Minibinder recognition of an Escherichia coli DUF2213 protein

The target is a DUF2213 domain-containing protein from Escherichia coli, and the chain used here may be one domain of it.

Target sequence: MLLTEIEAAKQIRDGQLPSPYQFSNMWLVNLRITGTGMAYRAEEKEFVWRSPQTYLNPQFLERCAGVPVIIDHPESKTLEDVGERSRIIGTVMLPYIRGDEVWGVCRIYGQEIIDYIQKARGEVSTSPSVVFCGASGGAEVPDVMGEDNFFIEGTPFLIDHVALVPLGVWDKGGNQTTSKQN

The starting design is a minibinder of 71 residues: MVRVRLGGLEVVIRPKNPETRERDERAGRELARFLVERMNQYSPERLARIQAQLNEGFADTWDIELIPRPN

Predicted structure:
């Protein structure tokens, strides 16, 4: 009761409060929104370059605020219909830069997030869903990779959602993302 | 500036933005290593084509040179 929700989120960002953190009728959960640099999308057989210049800046952070959080990706990759939109459990509240990544303290309603985190023993990952359109959306470099594609991302047109998933592309084979006090 | 060589290929990446130079060099080193590992056996003609594509895609961030170094 001594903190507002944004003050609590800032303390979670700074490692002064744990995540997940119960705040009144919701949970505040510190999640990776996206990494930057090179990643591989196995389903698409595609290497992707996600530019630090495009993502690690205040303008992108501003776009992250309010982005929906869901468990697992929708089948259509974006939140297109009512059934998929009803799966939204919360939103990104306080986006911030952490190293070469974008993170956010998210407000999440409902116990499902805690059950999910507990089932994963506190180790969950994320997958951002962004949409690119037109020439500003990026460039393919098909000659680089033989059988794999190489896509150099431009600026995304839409930041559609952040999905909680078992393994994320931006983990890059490293640790799954969960909030920790430290 | 970043310079990475493996076999028949040297990659040079020069950041364009001084305010973010250190971040861009760190990311550029990751990219340069990726490129030399995969393209060190490519012909000079193929490398020239790819260089043009990379510089178009990375126009806001880097100048990239793919320098063939045949043995």
């Amino acid at each position: 009761m001594l903190l507002t929700e944004i003050e609590a989120a800032k303390q979670i960002r700074d490692g002064q409060l744990p995540s997940p953190y119960q705040f009144s009728n919701m949970w505040l959960v510190n999640l990776r929104i996206t990494g930057t640099g090179m990643a591989y999308r196995a389903e698409e057989k595609e290497f992707v370059w996600r530019s630090p210049q495009t993502y690690l800046n205040p303008q992108f952070l501003e776009r992250c605020a309010g982005v929906p959080v869901i468990i697992d990706h929708p089948e259509s990759k974006t939140l297109e219909d009512v059934g998929e939109r009803s799966r939204i459990i919360g939103t990104v509240m306080l986006p911030y830069i952490r190293g070469d990544e974008v993170w956010g303290v998210c407000r999440i309603y409902g116990q499902e997030i805690i059950d999910y985190i507990q089932k994963a023993r506190g180790e969950v990952s994320t997958s951002p869903s962004v949409v690119f359109c037109g020439a500003s959306g990026g460039a393919e470099v098909p000659d680089v990779m033989g059988e794999d594609n190489f896509f150099i991302e431009g600026t995304p047109f839409l930041i559609d959602h952040v999905a909680l998933v078992p393994l994320g592309v931006w983990d890059k084979g490293g640790n799954q993302t969960t909030s920790k006090q430290n | 500036m970043v310079r990475v060589r493996l076999g028949g290929l040297e990659v040079v990446i020069r950041p364009k933005n001084p305010e973010t130079r250190e971040r861009d060099e760190r990311a550029g080193r990751e990219l340069a290593r990726f490129l030399v590992e995969r393209m060190n056996q490519y012909s000079p003609e193929r490398l020239a084509r790819i260089q043009a594509q990379l510089n178009e895609g990375f126009a806001d961030t880097w100048d990239i040179e793919l320098i063939p170094r045949p043995n």

The site combines nonpolar strand residues (M38, F47, W49, V141, F150, I152) with a loop running through D143, V144 and M145. Target P52 and Q53 lie in a helix, and D100 and K172 supply charge. The binder presents two helices, the loop between them and the start of its third strand.

All structures and binding effects described here are computational predictions, not experimental measurements. Mutations always refer to the binder, and each candidate is compared with the parent sequence, the best design up to that point.

1. L31M/L35V ranks far lower than the starting design. In the parent, both leucines of helix 1 only graze the target, L31 at M38, W49 and F150, and L35 at V144. With a flexible methionine and a shorter, branched valine in their places, no reliable binding pose emerges. Leucine may help support the helix, but such light contacts do not explain the result or identify the responsible mutation.

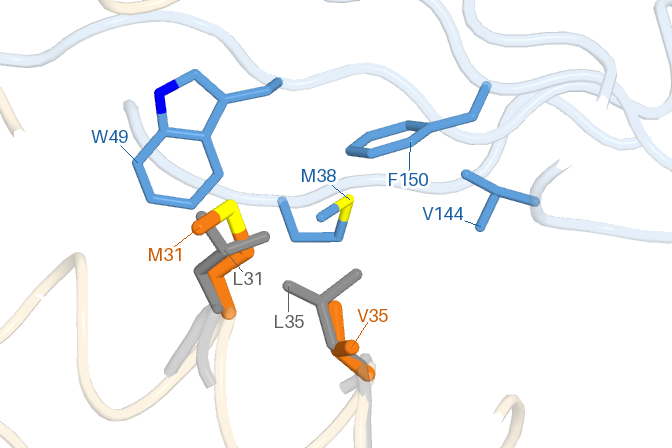
L31M/L35V overlaid on the parent pose near target M38, W49, V144 and F150, with old side chains in gray, new ones in orange and target residues in blue. Here and below, any dashes link polar atoms that lie close in one sampled model; a bond that most other predictions lack is treated as absent in the text.

2. With Q53I/W62F, the modelled interface improves greatly. In helix 2, isoleucine keeps the glutamine's contact with target V141 and adds P142, a nonpolar pair that plausibly suits a hydrocarbon side chain. On strand 3, F62 rests against target W49 as the larger tryptophan did. Binder R26 also gains a salt bridge to target D100, while binder E30 and F58 gain packing against target M38 and F150, respectively. Neither mutation can be credited alone, and both enter the parent sequence.

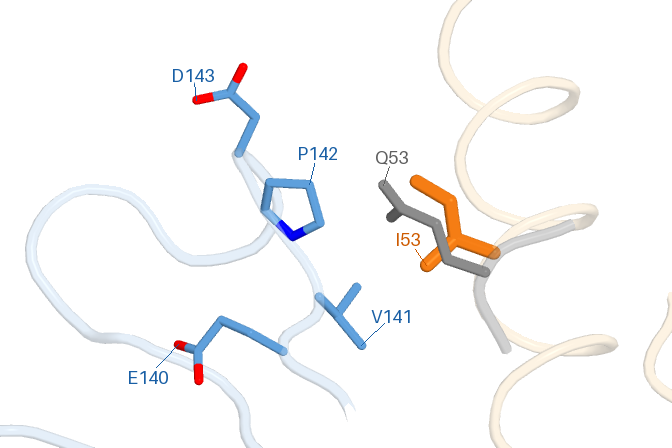
Q53I beside target E140, V141, P142 and D143.

3. N40P is predicted to bind more weakly. The asparagine, in the loop between the helices, has no persistent target contact, and proline only brushes target V144. Nearby, binder Y42 moves its packing and hydrogen bond from target V144 to D143, and binder R23 loses a hydrogen bond to the backbone of target L56. Proline restricts backbone geometry, so it may rearrange the loop here while adding little contact of its own.

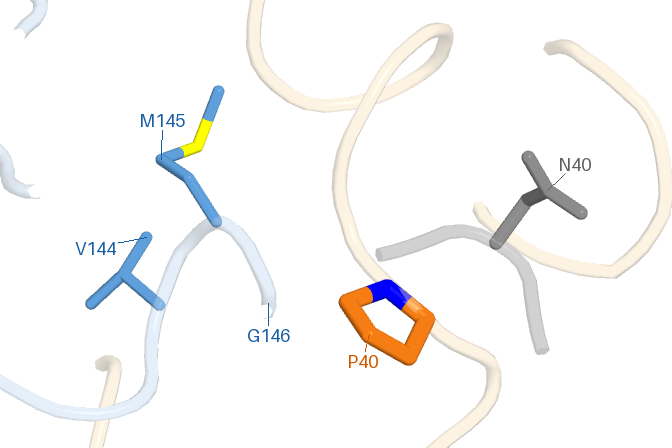
N40P near target V144, M145 and G146, with the parent overlaid on the new pose.

4. G28I/R38F/F58I is predicted to destabilize the complex severely. In the parent, G28 of helix 1 makes no lasting contact, R38 lies against target F47 and M145, and F58 of helix 2 spans target W49, F150 and I152. The candidate cannot be placed on the target with confidence. Losing the broad ring at 58 is a plausible cause, but so are crowding at 28 and the loss of arginine at 38.

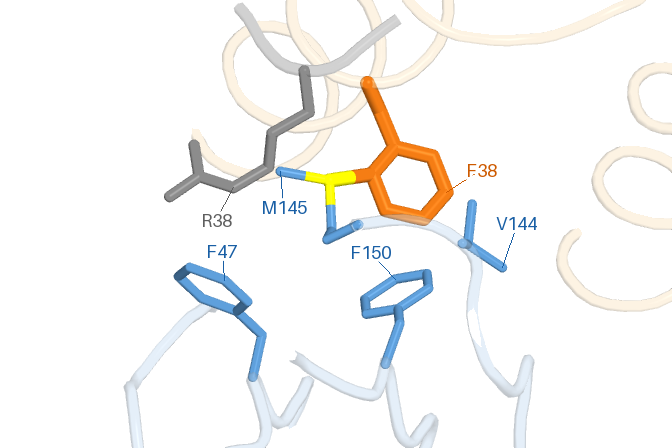
R38F among target F47, V144, M145 and F150.

5. Computed binding goes down with Y42F. This loop tyrosine both packs against target V144 and forms a hydrogen bond to its backbone. Phenylalanine retains the packing but loses the bond. Because the two side chains differ only by a hydroxyl, the result suggests that this group is useful beside the exposed backbone of the target loop.

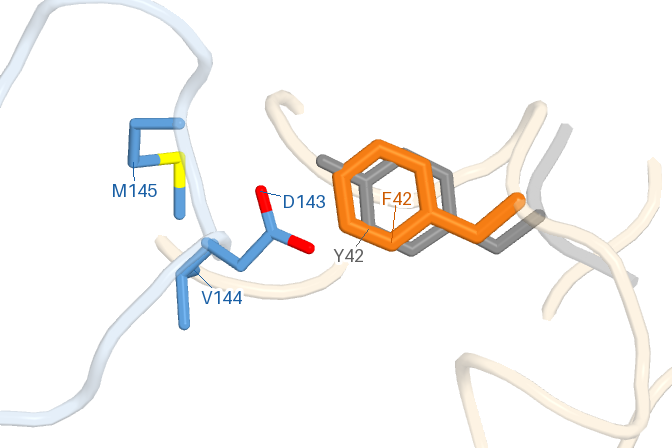
Y42F next to target D143, V144 and M145.

6. T61M ranks higher. The threonine, in the loop before strand 3, contacts target Q53 and forms a hydrogen bond with it. Methionine gives up that bond but extends across target S51, P52 and Q53, while the backbone of binder D60 gains a hydrogen bond to the same glutamine. The longer side chain seems to cover more surface at little polar cost. T61M joins the parent sequence.

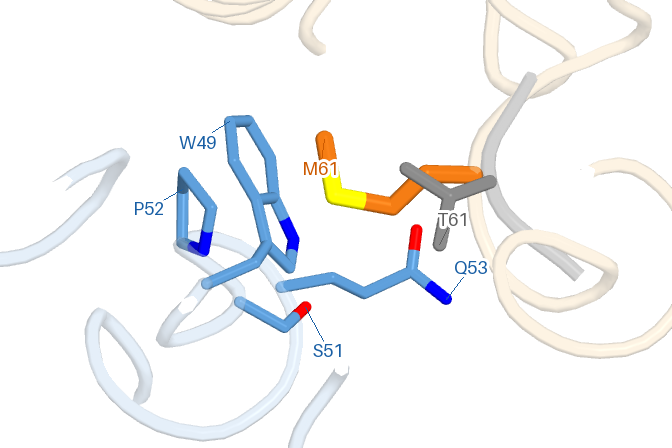
T61M with target W49, S51, P52 and Q53.

7. N40P, now in the parent carrying M61, leaves computed binding essentially unchanged. Neither asparagine nor proline holds a steady contact with the target. Binder Y42 again loses its hydrogen bond to the backbone of target V144, so that loss alone is unlikely to explain candidate 3. The effect of proline appears to depend on the surrounding sequence, and the parent stays as it is.

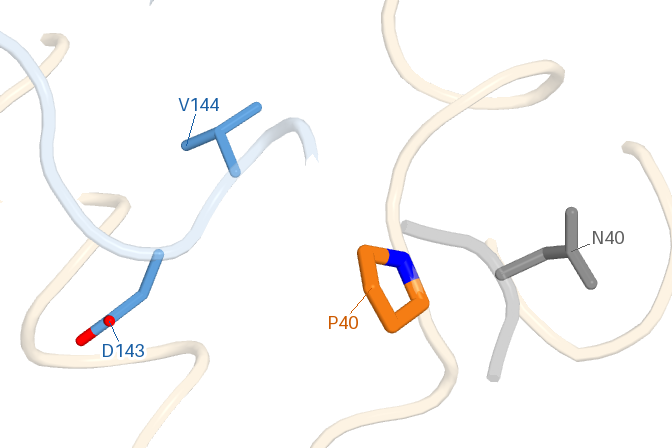
N40P near target D143 and V144, with the parent overlaid on the new pose.

8. With L31N, the modelled interface deteriorates sharply. Leucine lies against the indole ring of target W49, whereas the asparagine variant has no dependable pose. Asparagine is similar in size but polar, and its amide would probably lack hydrogen-bond partners on this nonpolar surface. It also favors helices less. This single mutation shows the sensitivity of position 31, which candidate 1 could only suggest.

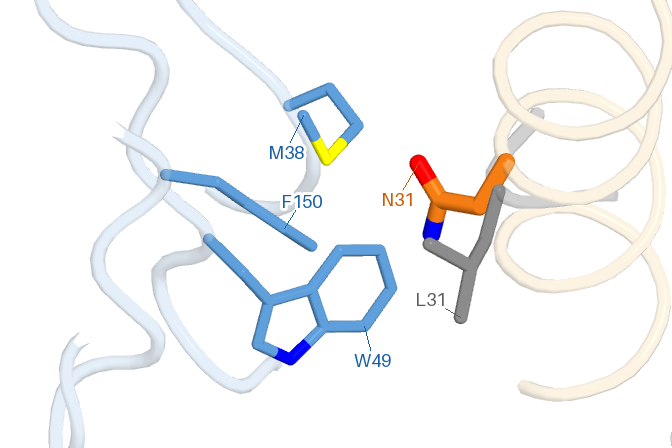
L31N overlaid on the parent pose beside target M38, W49 and F150.

9. E30R/F58E is predicted to bind far more weakly. In helix 1, E30 forms a salt bridge with target K172 and a hydrogen bond to the backbone of target M38. Arginine keeps only the packing against M38 and brings positive charge close to the lysine. At 58, glutamate finds hydrogen bonds to target W49, S51 and the Q53 backbone, but abandons F150 and I152. The binder shifts, and its R23, A27 and R38 lose contacts. The new hydrogen bonds apparently cannot offset the combined loss of charge pairing and aromatic packing.

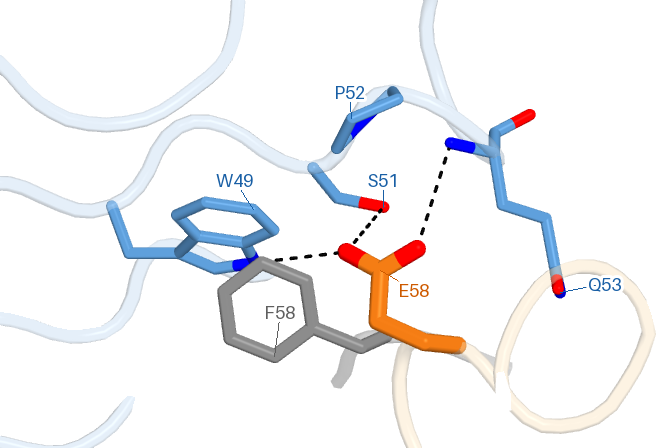
F58E near target W49, S51, P52 and Q53, with the parent overlaid on the new pose.

10. M39I/N40P/G57E is predicted to stabilize the complex. In the loop, I39 preserves methionine's contact with target V144, and P40 now settles against target M145 and G146, which asparagine did not engage. In helix 2, glutamate packs against target I152, presumably through its methylene groups, where glycine hardly reached. Binder L31 gains target M38 and F150, and binder A27 gains target P52. Binder F34 loses target F150, and the hydrogen bonds from binder Y42 to target V144 and from binder D60 to target Q53 disappear. Proline's better fit may depend on the accompanying mutations. All three are carried forward, their separate contributions unknown.

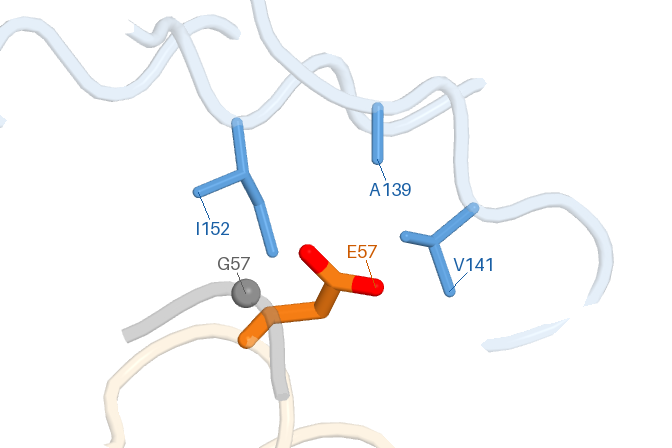
G57E beside target A139, V141 and I152.

11. D24F/I50V/E57I ranks much lower. In helix 1, F24 covers target P52 and Q53, whereas aspartate only skimmed P52. In helix 2, V50 keeps the contact with target V144, and I57 adds target V141 to I152. However, binder R23, L31 and I39 lose target P52, M38 and V144, respectively, and binder R26 approaches the like charge of target K172. Extra nonpolar contact at the mutated positions seems to come at the expense of the wider fit.

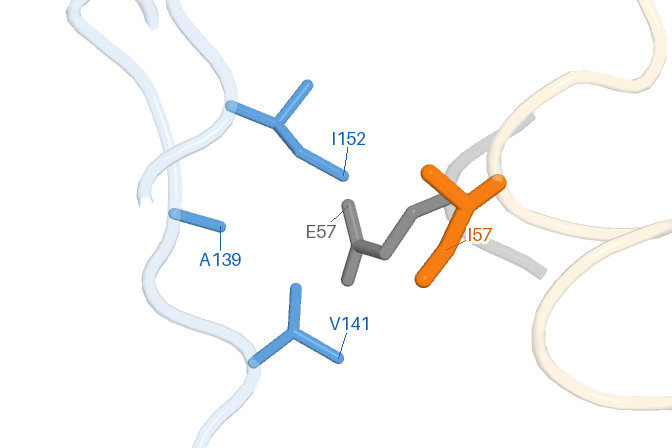
E57I beside target A139, V141 and I152.

12. Computed binding drops steeply with D24Q. Aspartate is barely in contact with target P52, and glutamine is equally marginal at target Q53. Further along the helix, binder L31 loses target M38 and F150, and binder L35 loses target M145, although binder E30 and M61 gain contacts. The local contacts do not explain so large an effect. Aspartate may help position helix 1, which would also fit candidate 11.

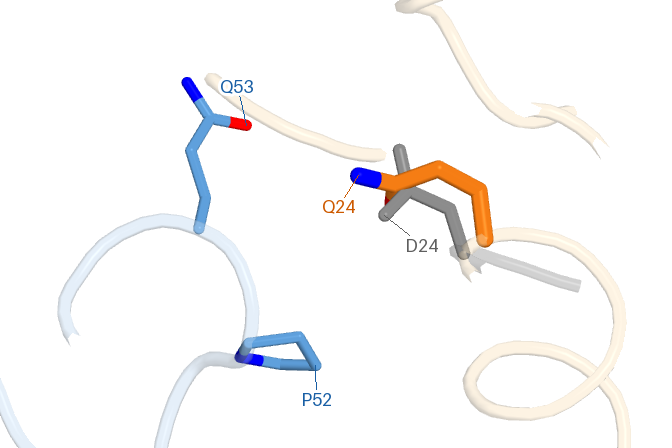
D24Q near target P52 and Q53.

13. R23K is predicted to destabilize the complex strongly. Arginine in helix 1 lies against target P52 and L56, but lysine makes no sustained contact. The salt bridge from binder R26 to target D100 also disappears, as does packing of binder A27 on target P52 and binder L31 on target F150. Since charge is conserved, arginine's reach and flat guanidinium group probably matter.

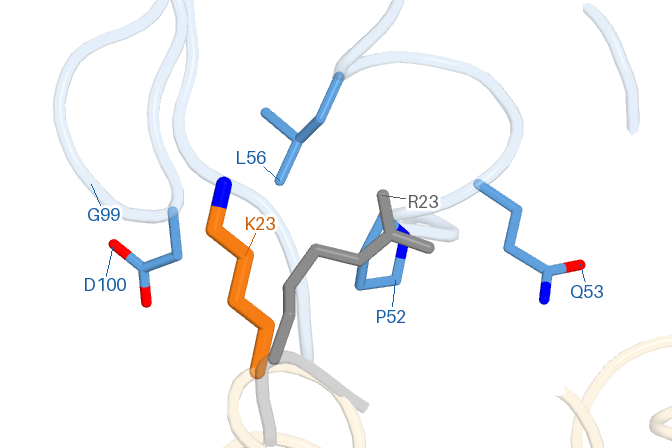
R23K with target P52, Q53, L56, G99 and D100.

14. The modelled interface deteriorates greatly with R38W/M61Y. Tryptophan keeps arginine's contact with target F47, exchanges M145 for V141, D143 and F150, and forms a hydrogen bond to the D148 backbone. Tyrosine leaves methionine's place on target W49 and P52 to contact Q53 and bond with T54. Meanwhile, binder L31 loses target M38 and F150, and binder L35 loses target M145. One or both bulky rings may displace these helix 1 contacts despite finding partners of their own.

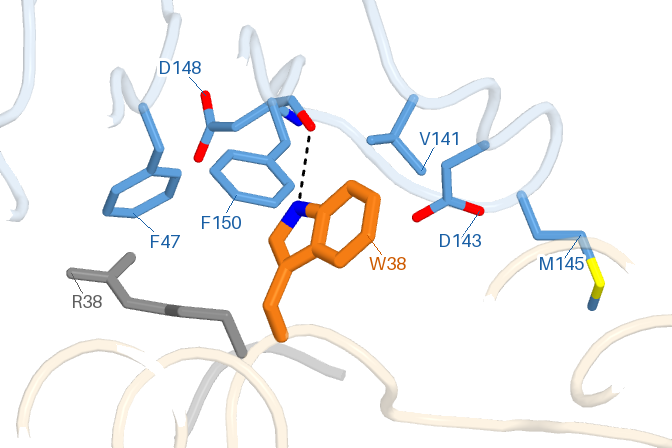
R38W among target F47, V141, D143, M145, D148 and F150.

15. E30D/L35W ranks lower. Aspartate still touches target M38, but appears too short to retain glutamate's hydrogen bond to that backbone or its salt bridge to target K172. Tryptophan extends leucine's contact from target M145 to V144, while binder I39 loses V144 and binder P40 loses target G146. Binder R46 gains a salt bridge to target D143. Lost polar contacts, crowding of the loop or both could account for the decline.

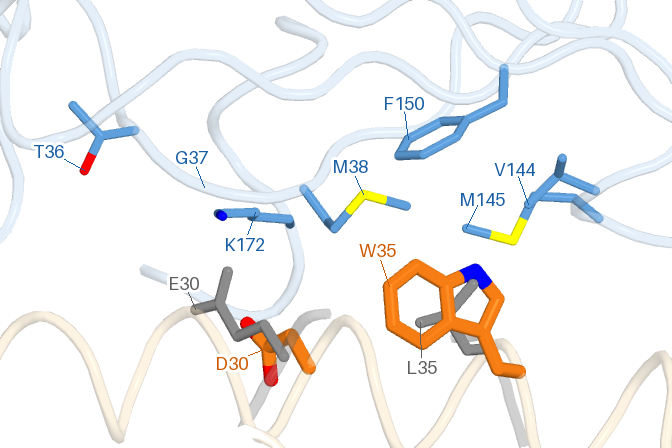
E30D/L35W with target G37, M38, V144, M145, F150 and K172.

The best design is candidate 10, which carries M39I/N40P/Q53I/G57E/T61M/W62F. It ranks far higher than the starting design, and its interface is predicted with confidence.

Final sequence: MVRVRLGGLEVVIRPKNPETRERDERAGRELARFLVERIPQYSPERLARIQAILNEEFADMFDIELIPRPN

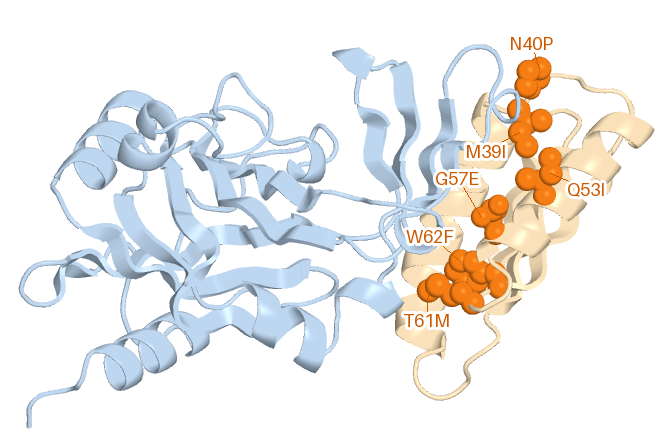
The whole final complex, with the target in pale blue, the binder in pale orange and side chains that differ from the start as orange spheres.

The predictions favor nonpolar coverage of target W49 and its neighbors M38, F47, F150 and I152. The binder supplies this with leucine at 31 and phenylalanines at 34, 58 and 62, helped by A27 and the aliphatic parts of R38 and E57. A flexible methionine at 61 spans target W49 and P52. Against the target's V144–G146 loop, the favored design places L35, I39, I50 and P40, though proline's value depends on context.

Around this core, the models prefer arginine at binder position 23 against target P52 and L56, aspartate at 24, and a tyrosine hydroxyl at 42 within reach of the target backbone. Binder R26 pairs with target D100, and binder E30 has the charge and length to reach both target K172 and the M38 backbone. Single mutations argue against a polar residue at 31, lysine at 23, glutamine at 24 and phenylalanine at 42. Combined mutations more tentatively discourage shortening or reversing the charge of E30, removing the ring at 58, and adding aromatic bulk at 35, 38 or 61.